# Changing an antibody interface against cytochrome c oxidase assembly factor 5

The target is cytochrome c oxidase assembly factor 5 from Galdieria: MGKSCKGLFDELVRCLSNSDCVKNHPDRKTALKDCAKSNGSDVSDYCKGVRDSYYKCRRAAFDMRKRISGVPGY

The starting antibody Fv, numbered sequentially along each chain: VH: EVHLLESGGNLVQPGGSLRLSCAASGFTSSDSLMSWVRQAPGKGLEWVSGVLLDRGTTDYADAVKGRFTITRDNSKNTLYLQMNSLRAEDTAIYYCAKFWVYGVFDDSDSWGQGTLVTVSS VL: DIQMTQSPSSLSASVGDRVTITCQASQDTNLMLAWYQQKPGKAPELRIYDASLLDTGVPSRFSGSGSGTDFTFTISSLQPEDIATYYCQQLRRLPLTFGPGTKVDIK

In silico complex, binder last:
């Protein structure tokens, strides 16, 4: 049974939405996507940590295909 | 920005072979799954084969295993699908598609226009 | 393999109606789920990625929700240009799999 990334997803949306990056972003439609890429001080270190944890969770969830079954593509 | 252009679709007899090509431009990321997706006339979408660019890992749908081979030429940014032992049920429009499988809030999937493969006597 | 189902297979609605399409996966998708719109003779176009995030340029009347195995795609006020077939897709595991599609028409 794979680990769910939902908690990290929700927290990332929350912390980015409260960041100076999103609050000051010129385009509401792209703010979340663009600010997810920020390495500046307009996104907190806590939120960058959540982002890194979410990336690792997604990659681990995808990579487990081979470990779980031992069959390519599973 | 990524642009994908398929070619090589043709009319062939059952048992025949074809090689499809997908030329990619503006493409530099290794975090992608490059795929072939097909759609038979009046039917839904079916993933056929793909390659993870970061590891070179390939995989195939069961219906095409042993008959189709996906390869890429990194020097030309080109994806190929070698299709052997073709059957009537392989008749479809074949799309080249790029999927972001590791991206954080990344929405830059890309699809080509498709190339028609018809397998008929 | 993760199998995908969709409901309904087709629907007709009036302009301005709220339209809801559901998608179920046989295994947890870990939010790695997309929704595509396809018009006849065209390649599919991404509308929703990561279950709930809108693709760039997609009108705000489109939305997605859900997690795990159960997902919903909603058009809050159906417009004539929304006539298309809609597919969900899981991106958790190879082979990538699509739902069978939902044809949306205006009555």
């Amino acid at each position: 049974m794979g680990k769910s990334c939902k908690g990290l997803f929700d927290e990332l949306v929350r912390c980015l939405s409260n960041s100076d990056c999103v609050k000051n972003h010129p385009d509401r439609k792209t703010a979340l996507k663009d600010c997810a890429k920020s390495n500046g001080s307009d996104v907190s270190d806590y939120c960058k940590g959540v982002r890194d944890s979410y990336y690792k969770c997604r990659r681990a969830a995808f990579d487990m295909r081979k470990r779980i079954s031992g069959v390519p593509g599973y | 920005e990524v642009h994908l252009l398929e070619s090589g679709g043709n009319l062939v007899q059952p048992g025949g072979s074809l090689r499809l090509s997908c030329a990619a431009s503006g493409f530099t990321s290794s975090d992608s799954l490059m795929s072939w997706v097909r759609q038979a006339p009046g039917k839904g979408l079916e993933w056929v084969s793909g390659v993870l660019l970061d590891r070179g890992t390939t995989d195939y749908a069961d219906a095409v295993k042993g008959r189709f081979t996906i390869t890429r030429d990194n020097s030309k940014n080109t994806l190929y699908l070698q299709m052997n032992s073709l059957r009537a049920e392989d008749t479809a429009i074949y799309y080249c598609a790029k999927f972001w499988v590791y991206g954080v809030f990344d929405d830059s999937d890309s699809w080509g226009q498709g190339t028609l493969v018809t397998v008929s006597s | 393999d993760i199998q995908m189902t969709q409901s309904p297979s087709s629907l007709s609605a009036s302009v301005g109606d709220r339209v809801t399409i559901t998608c179920q996966a046989s295994q947890d998708t870990n939010l790695m789920l997309a929704w595509y719109q396809q018009k006849p003779g065209k390649a599919p176009e991404l509308r929703i990625y990561d279950a709930s995030l809108l693709d760039t340029g997609v009108p705000s009347r489109f939305s997605g929700s859900g997690s795990g195995t159960d997902f919903t795609f909603t058009i809050s006020s159906l417009q004539p240009e929304d006539i298309a077939t809609y597919y969900c897709q899981q991106l958790r595991r190879l082979p990538l799999t699509f739902g069978p599609g939902t044809k949306v028409d205006i009555k």

All structures and outcomes here are computed predictions, and none rests on a binding measurement.

## 1. VH R55K/D59Y with VL D50Y

In the starting design, our first template, VH Arg55, VH Asp59 and VL Asp50 form salt bridges with target Asp63, Arg65 and Arg58, respectively. The mutant is predicted to be strongly deleterious and is dropped. It cannot be placed reliably on the target, plausibly because tyrosines cannot replace the acids' charge pairing.

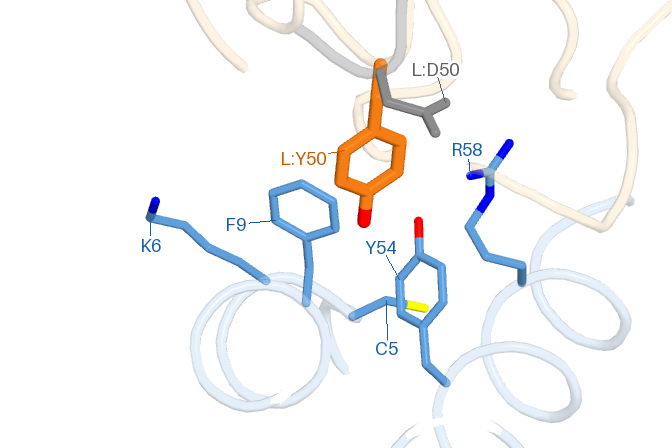
VL D50Y near target Phe9, Tyr54 and Arg58, with the old side chain gray, the new one orange and target residues blue. Here and below, any dashes link polar atoms that lie close in one sampled model; the text goes by what most predictions agree on, which may be fewer bonds.

## 2. VL L94Q

VL Leu94, in CDR-L3, rests against target Phe62. In silico the change is neutral, so the template stays. Glutamine keeps that contact and also reaches Arg65, suggesting that the site tolerates a polar side chain.

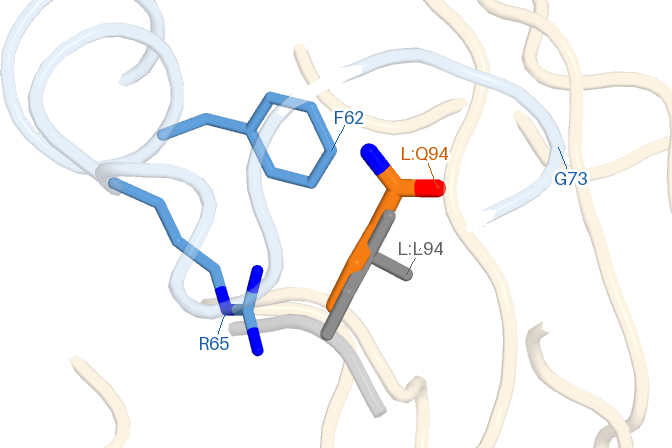
VL L94Q beside target Phe62 and Arg65.

## 3. VH L52V with VL Y49D

VH Leu52, in CDR-H2, contacts target Phe62, while framework VL Tyr49 grazes Lys33. This pair underperforms in silico and is set aside. No dependable pose emerges. Valine may be too short to cover Phe62, but the new aspartate could equally be responsible.

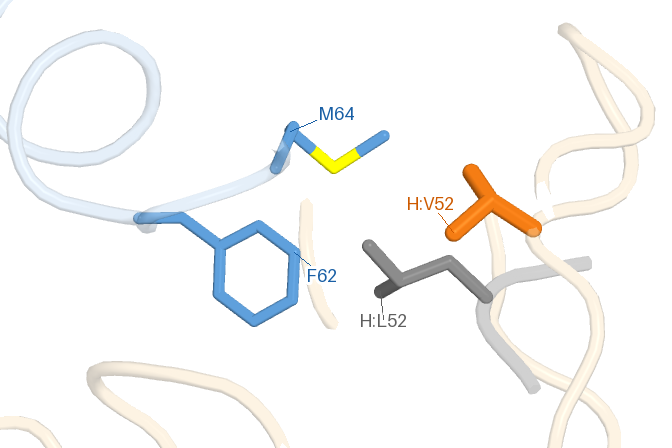
VH L52V near target Phe62 and Met64.

## 4. VH D54Y/V101T

VH Asp54 pairs with target Arg59, and VH Val101 lies against Phe62. A large predicted loss rules this mutant out, and its placement is uncertain. Removing a charge partner and putting a hydroxyl into a hydrophobic contact could both be costly.

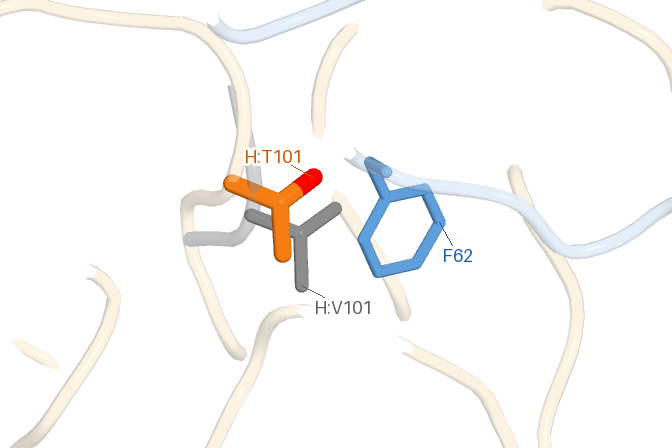
VH V101T next to target Phe62.

## 5. VH G103D with VL D28L

VH Gly103, in CDR-H3, hydrogen-bonds through its backbone to target Arg58; VL Asp28 has no lasting target contact. The mutant falls far below the template in silico and is discarded. With no reliable pose, one can only suspect that position 103 lacks room for a side chain.

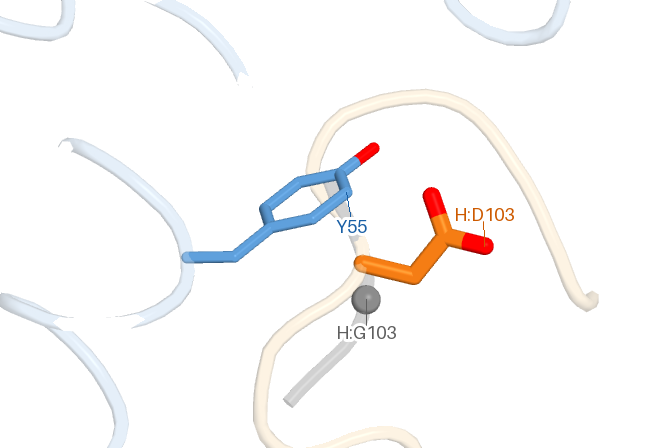
VH G103D near target Tyr55.

## 6. VH V104F with VL N30W

VH Val104 sits against target Tyr54 and Tyr55. VL Asn30 touches Ser4 and Cys5 and hydrogen-bonds to the Cys5 backbone. Together the changes are predicted to be deleterious, and neither is kept. The pose is unresolved, though either large ring might crowd its site.

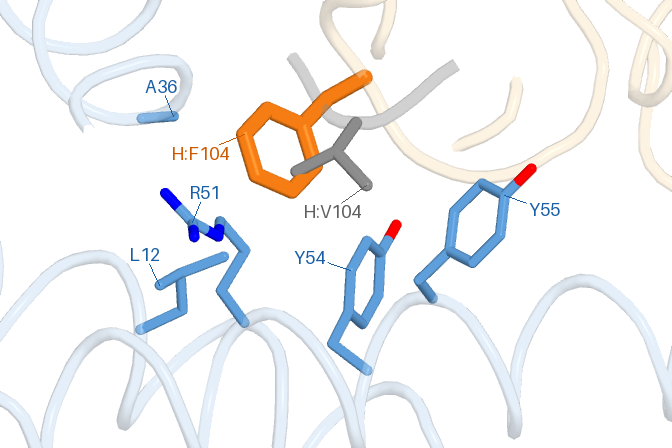
VH V104F among target Leu12, Ala36, Tyr54 and Tyr55.

## 7. VH T57L with VL L53K/L94P

VH Thr57 brushes target Lys66, VL Leu53 contacts Phe9, and VL Leu94 contacts Phe62. The combination underperforms in silico, leaving the template in place. No trustworthy complex is modelled. A charge beside Phe9 or a proline constraining CDR-L3 could be the cause.

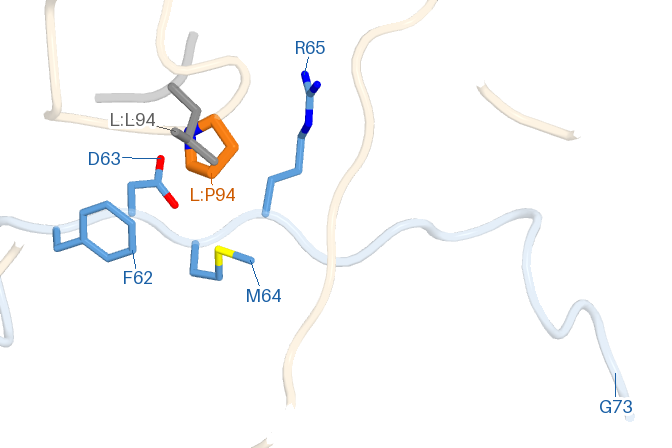
VL L94P near target Phe62, Asp63, Met64 and Arg65.

## 8. VH F105T

VH Phe105 covers a hydrophobic patch of target Phe9, Leu12, Val13, Leu16, Leu32 and Ala36. The change is predicted to be deleterious and is not retained. Threonine makes no stable contact, and the VH Gly103 bond to Arg58 and VH Asp107 salt bridge to Lys33 also disappear. A small polar residue probably cannot anchor the loop on this patch.

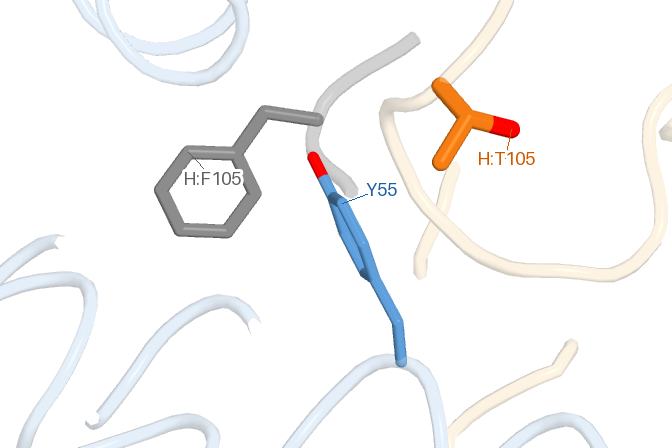
VH F105T near target Tyr55, with the old binder laid onto the new pose.

## 9. VH G103Y/V104F with VL R92Y

VH Gly103 bonds to target Arg58, VH Val104 contacts Tyr54 and Tyr55, and VL Arg92 hydrogen-bonds to the Ala61 backbone. The mutant is predicted to be strongly deleterious and is rejected. It has no convincing pose. As in mutants 5 and 6, extra bulk in CDR-H3 is a suspect, though none of them isolates it.

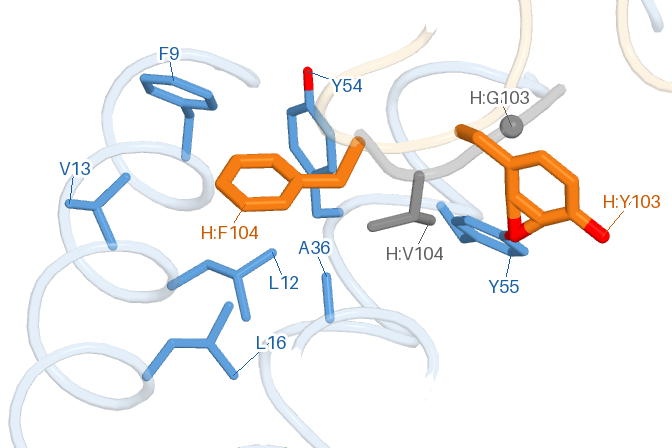
VH G103Y/V104F near target Phe9, Leu12, Tyr54 and Tyr55.

## 10. VL N30D

VL Asn30, in CDR-L1, lies against target Ser4 and Cys5, bonding to the latter's backbone. This mutant outperforms the template in silico and replaces it. Aspartate keeps the backbone bond and adds a hydrogen bond to Ser4. A short carboxylate likely suits these donors at the start of a helix, with target Lys3 and Lys6 nearby.

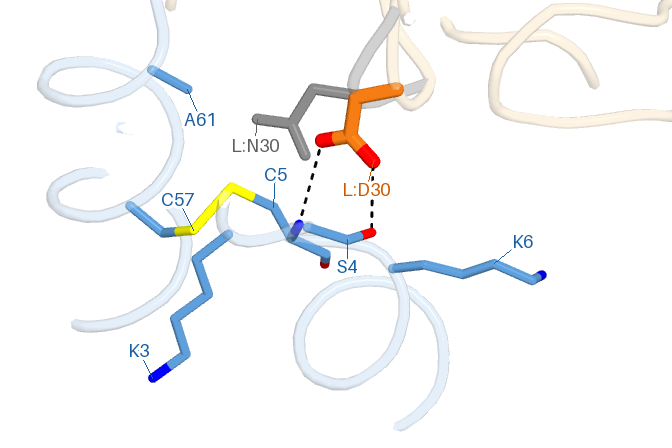
VL N30D beside target Lys3, Ser4, Cys5 and Lys6.

## 11. VL D30E

VL Asp30 hydrogen-bonds to target Ser4 and the Cys5 backbone. Lengthening it is predicted to be deleterious, so aspartate stays. Glutamate holds the Cys5 bond but loses the one to Ser4. Since the charge is unchanged, geometry appears to matter here.

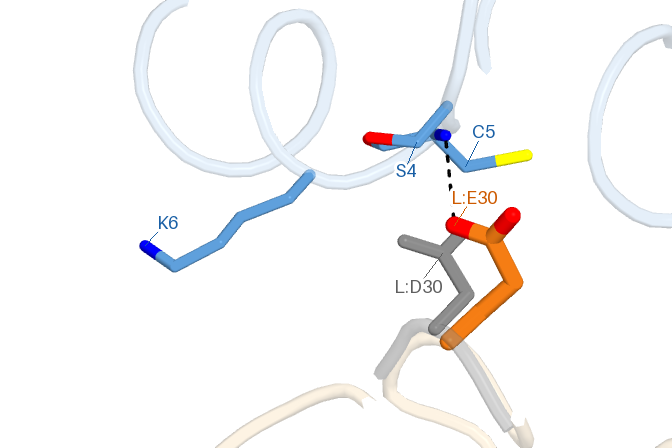
VL D30E beside target Ser4, Cys5 and Lys6.

## 12. VL L94A

In the current template, VL Leu94 contacts target Phe62 and Met64. The predicted effect is neutral, and leucine is retained. Alanine still touches Met64 and forms a backbone-to-backbone bond with Asp63, while VL Leu96 meets Phe62. Such compensation may make the larger side chain dispensable.

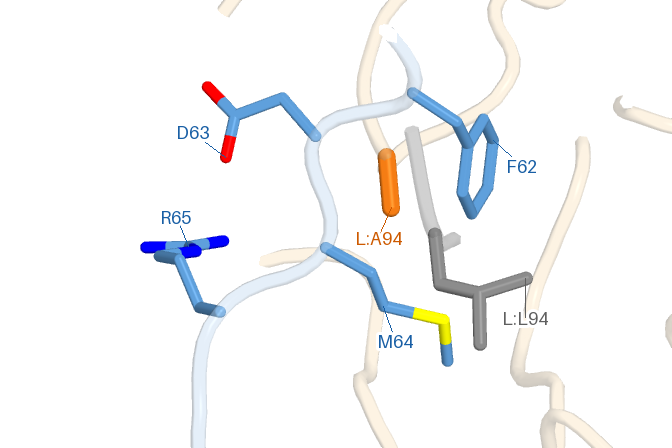
VL L94A near target Phe62, Asp63 and Met64.

## 13. VL L31I/R93S

VL Leu31 lies against target Lys6 and Phe9, and VL Arg93 now forms a salt bridge with Asp63. The pair is predicted to be beneficial and becomes the template. Ile31 keeps both contacts, Ser93 touches Arg65, and VH Arg55 pairs with Asp63. Better packing near Phe9 or less positive charge near Arg65 might explain the gain; their contributions cannot be separated.

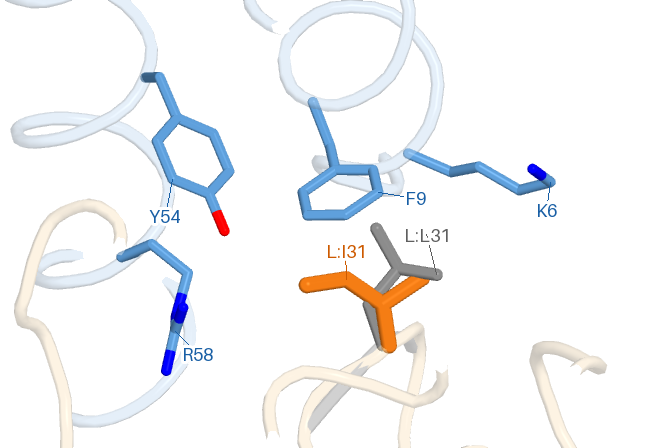
VL L31I among target Lys6, Phe9, Tyr54 and Arg58.

## 14. VH R55K with VL M32F

VH Arg55 pairs with target Asp63 but also sits near the like-charged Arg59. VL Met32 contacts Cys5 and Arg58. The mutant is neutral in silico and is not adopted. Lys55 loses the salt bridge and remains near Arg59, while Phe32 extends its contacts to Ala61. The effects may cancel, or both may be small.

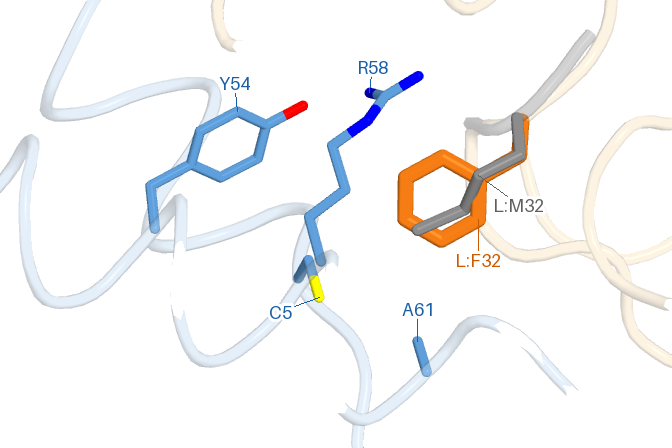
VL M32F near target Cys5, Arg58 and Ala61.

## 15. VH L33V/F105L with VL S52T

VH Leu33 has no persistent target contact, VH Phe105 covers the hydrophobic patch, and VL Ser52 grazes target Phe9. This mutant outperforms in silico, and all three changes enter the template. Leu105 holds Phe9, Leu12, Val13 and Ala36 but gives up Leu16 and Leu32. Val33 and Thr52 only brush Phe62 and Phe9, respectively. No single change can be credited, but comparison with threonine suggests that position 105 needs hydrophobic bulk, not necessarily a ring.

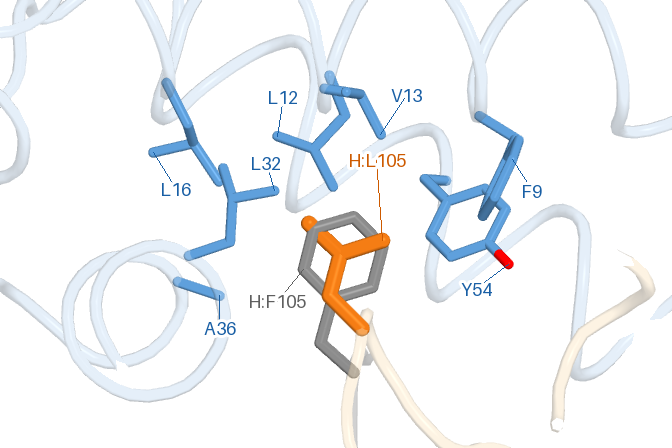
VH F105L against target Phe9, Leu12, Val13 and Ala36.

## 16. VL D50F

VL Asp50, in CDR-L2, touches target Phe9 and forms a salt bridge with Arg58. The change is predicted to be strongly deleterious, so the template stands. Phenylalanine keeps only the Phe9 contact. Although VL Asp30 now pairs with Arg58, the backbone bonds from VH Val101 and Gly103 to that arginine vanish. Asp50 probably holds Arg58 in position for CDR-H3, which also fits mutant 1.

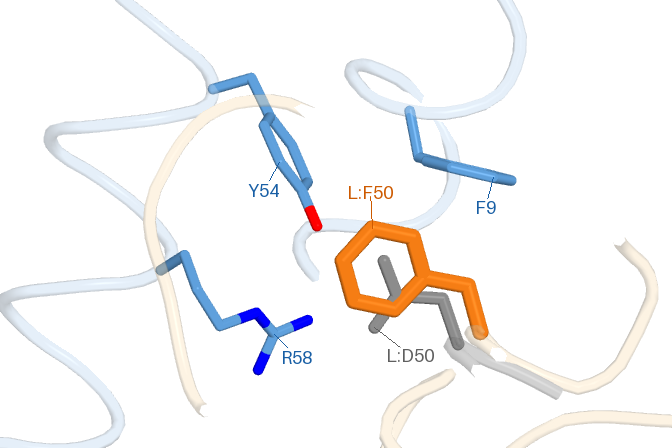
VL D50F near target Phe9, Tyr54 and Arg58.

## 17. VH S30N

VH Ser30, in CDR-H1, makes no sustained target contact. The change is predicted to be neutral and is left out. Asparagine also stays clear of the target, which likely explains the result, although neighboring VH Asp31 gains a contact with Tyr55.

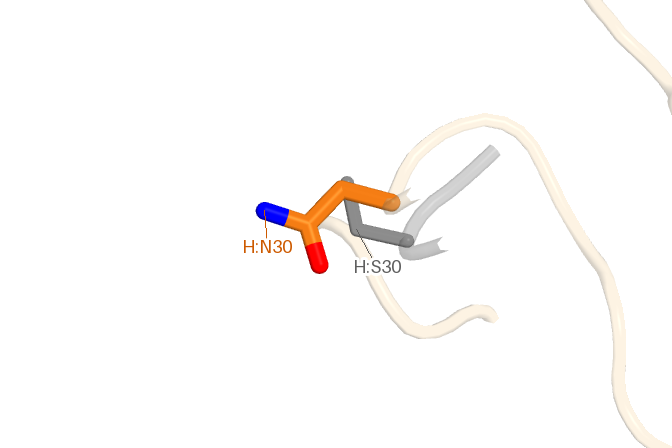
VH S30N, with no target residue close enough to be drawn.

## The resulting design

The best design is mutant 15, carrying VH L33V/F105L and VL N30D/L31I/S52T/R93S. It far outperforms the starting design in silico, and its interface is predicted with confidence.

Its sequence: VH: EVHLLESGGNLVQPGGSLRLSCAASGFTSSDSVMSWVRQAPGKGLEWVSGVLLDRGTTDYADAVKGRFTITRDNSKNTLYLQMNSLRAEDTAIYYCAKFWVYGVLDDSDSWGQGTLVTVSS VL: DIQMTQSPSSLSASVGDRVTITCQASQDTDIMLAWYQQKPGKAPELRIYDATLLDTGVPSRFSGSGSGTDFTFTISSLQPEDIATYYCQQLRSLPLTFGPGTKVDIK

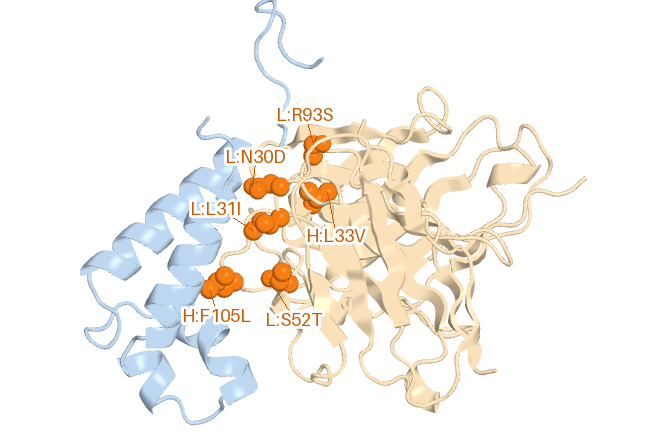
The whole final complex, with the target pale blue, the binder pale orange and side chains that differ from the start as orange spheres.

## What the predictions favor

The best-supported preferences are an aspartate at VL 50 to pair with target Arg58, a short acid at VL 30 for Ser4 and the Cys5 backbone, and a sizeable hydrophobic residue at VH 105 for Phe9, Leu12, Val13 and Ala36.

Around these, the modelled interface uses VL Ile31 and Leu53 against target Phe9, VH Val104 against Tyr54 and Tyr55, and VH Leu52, Val101 and Tyr102 against Phe62. VH Gly103 offers its backbone to Arg58, VH Asp54 pairs with Arg59, and VH Asp106 with Lys33 and Lys37. These assignments are less certain, because the positions were changed only in combination or not at all. VL 94 tolerates glutamine or alanine, and VH 30 tolerates asparagine.

The predictions argue against an aromatic residue at VL 50, a longer acid at VL 30 and a small polar residue at VH 105. More tentatively, they discourage added bulk at VH 103 and 104.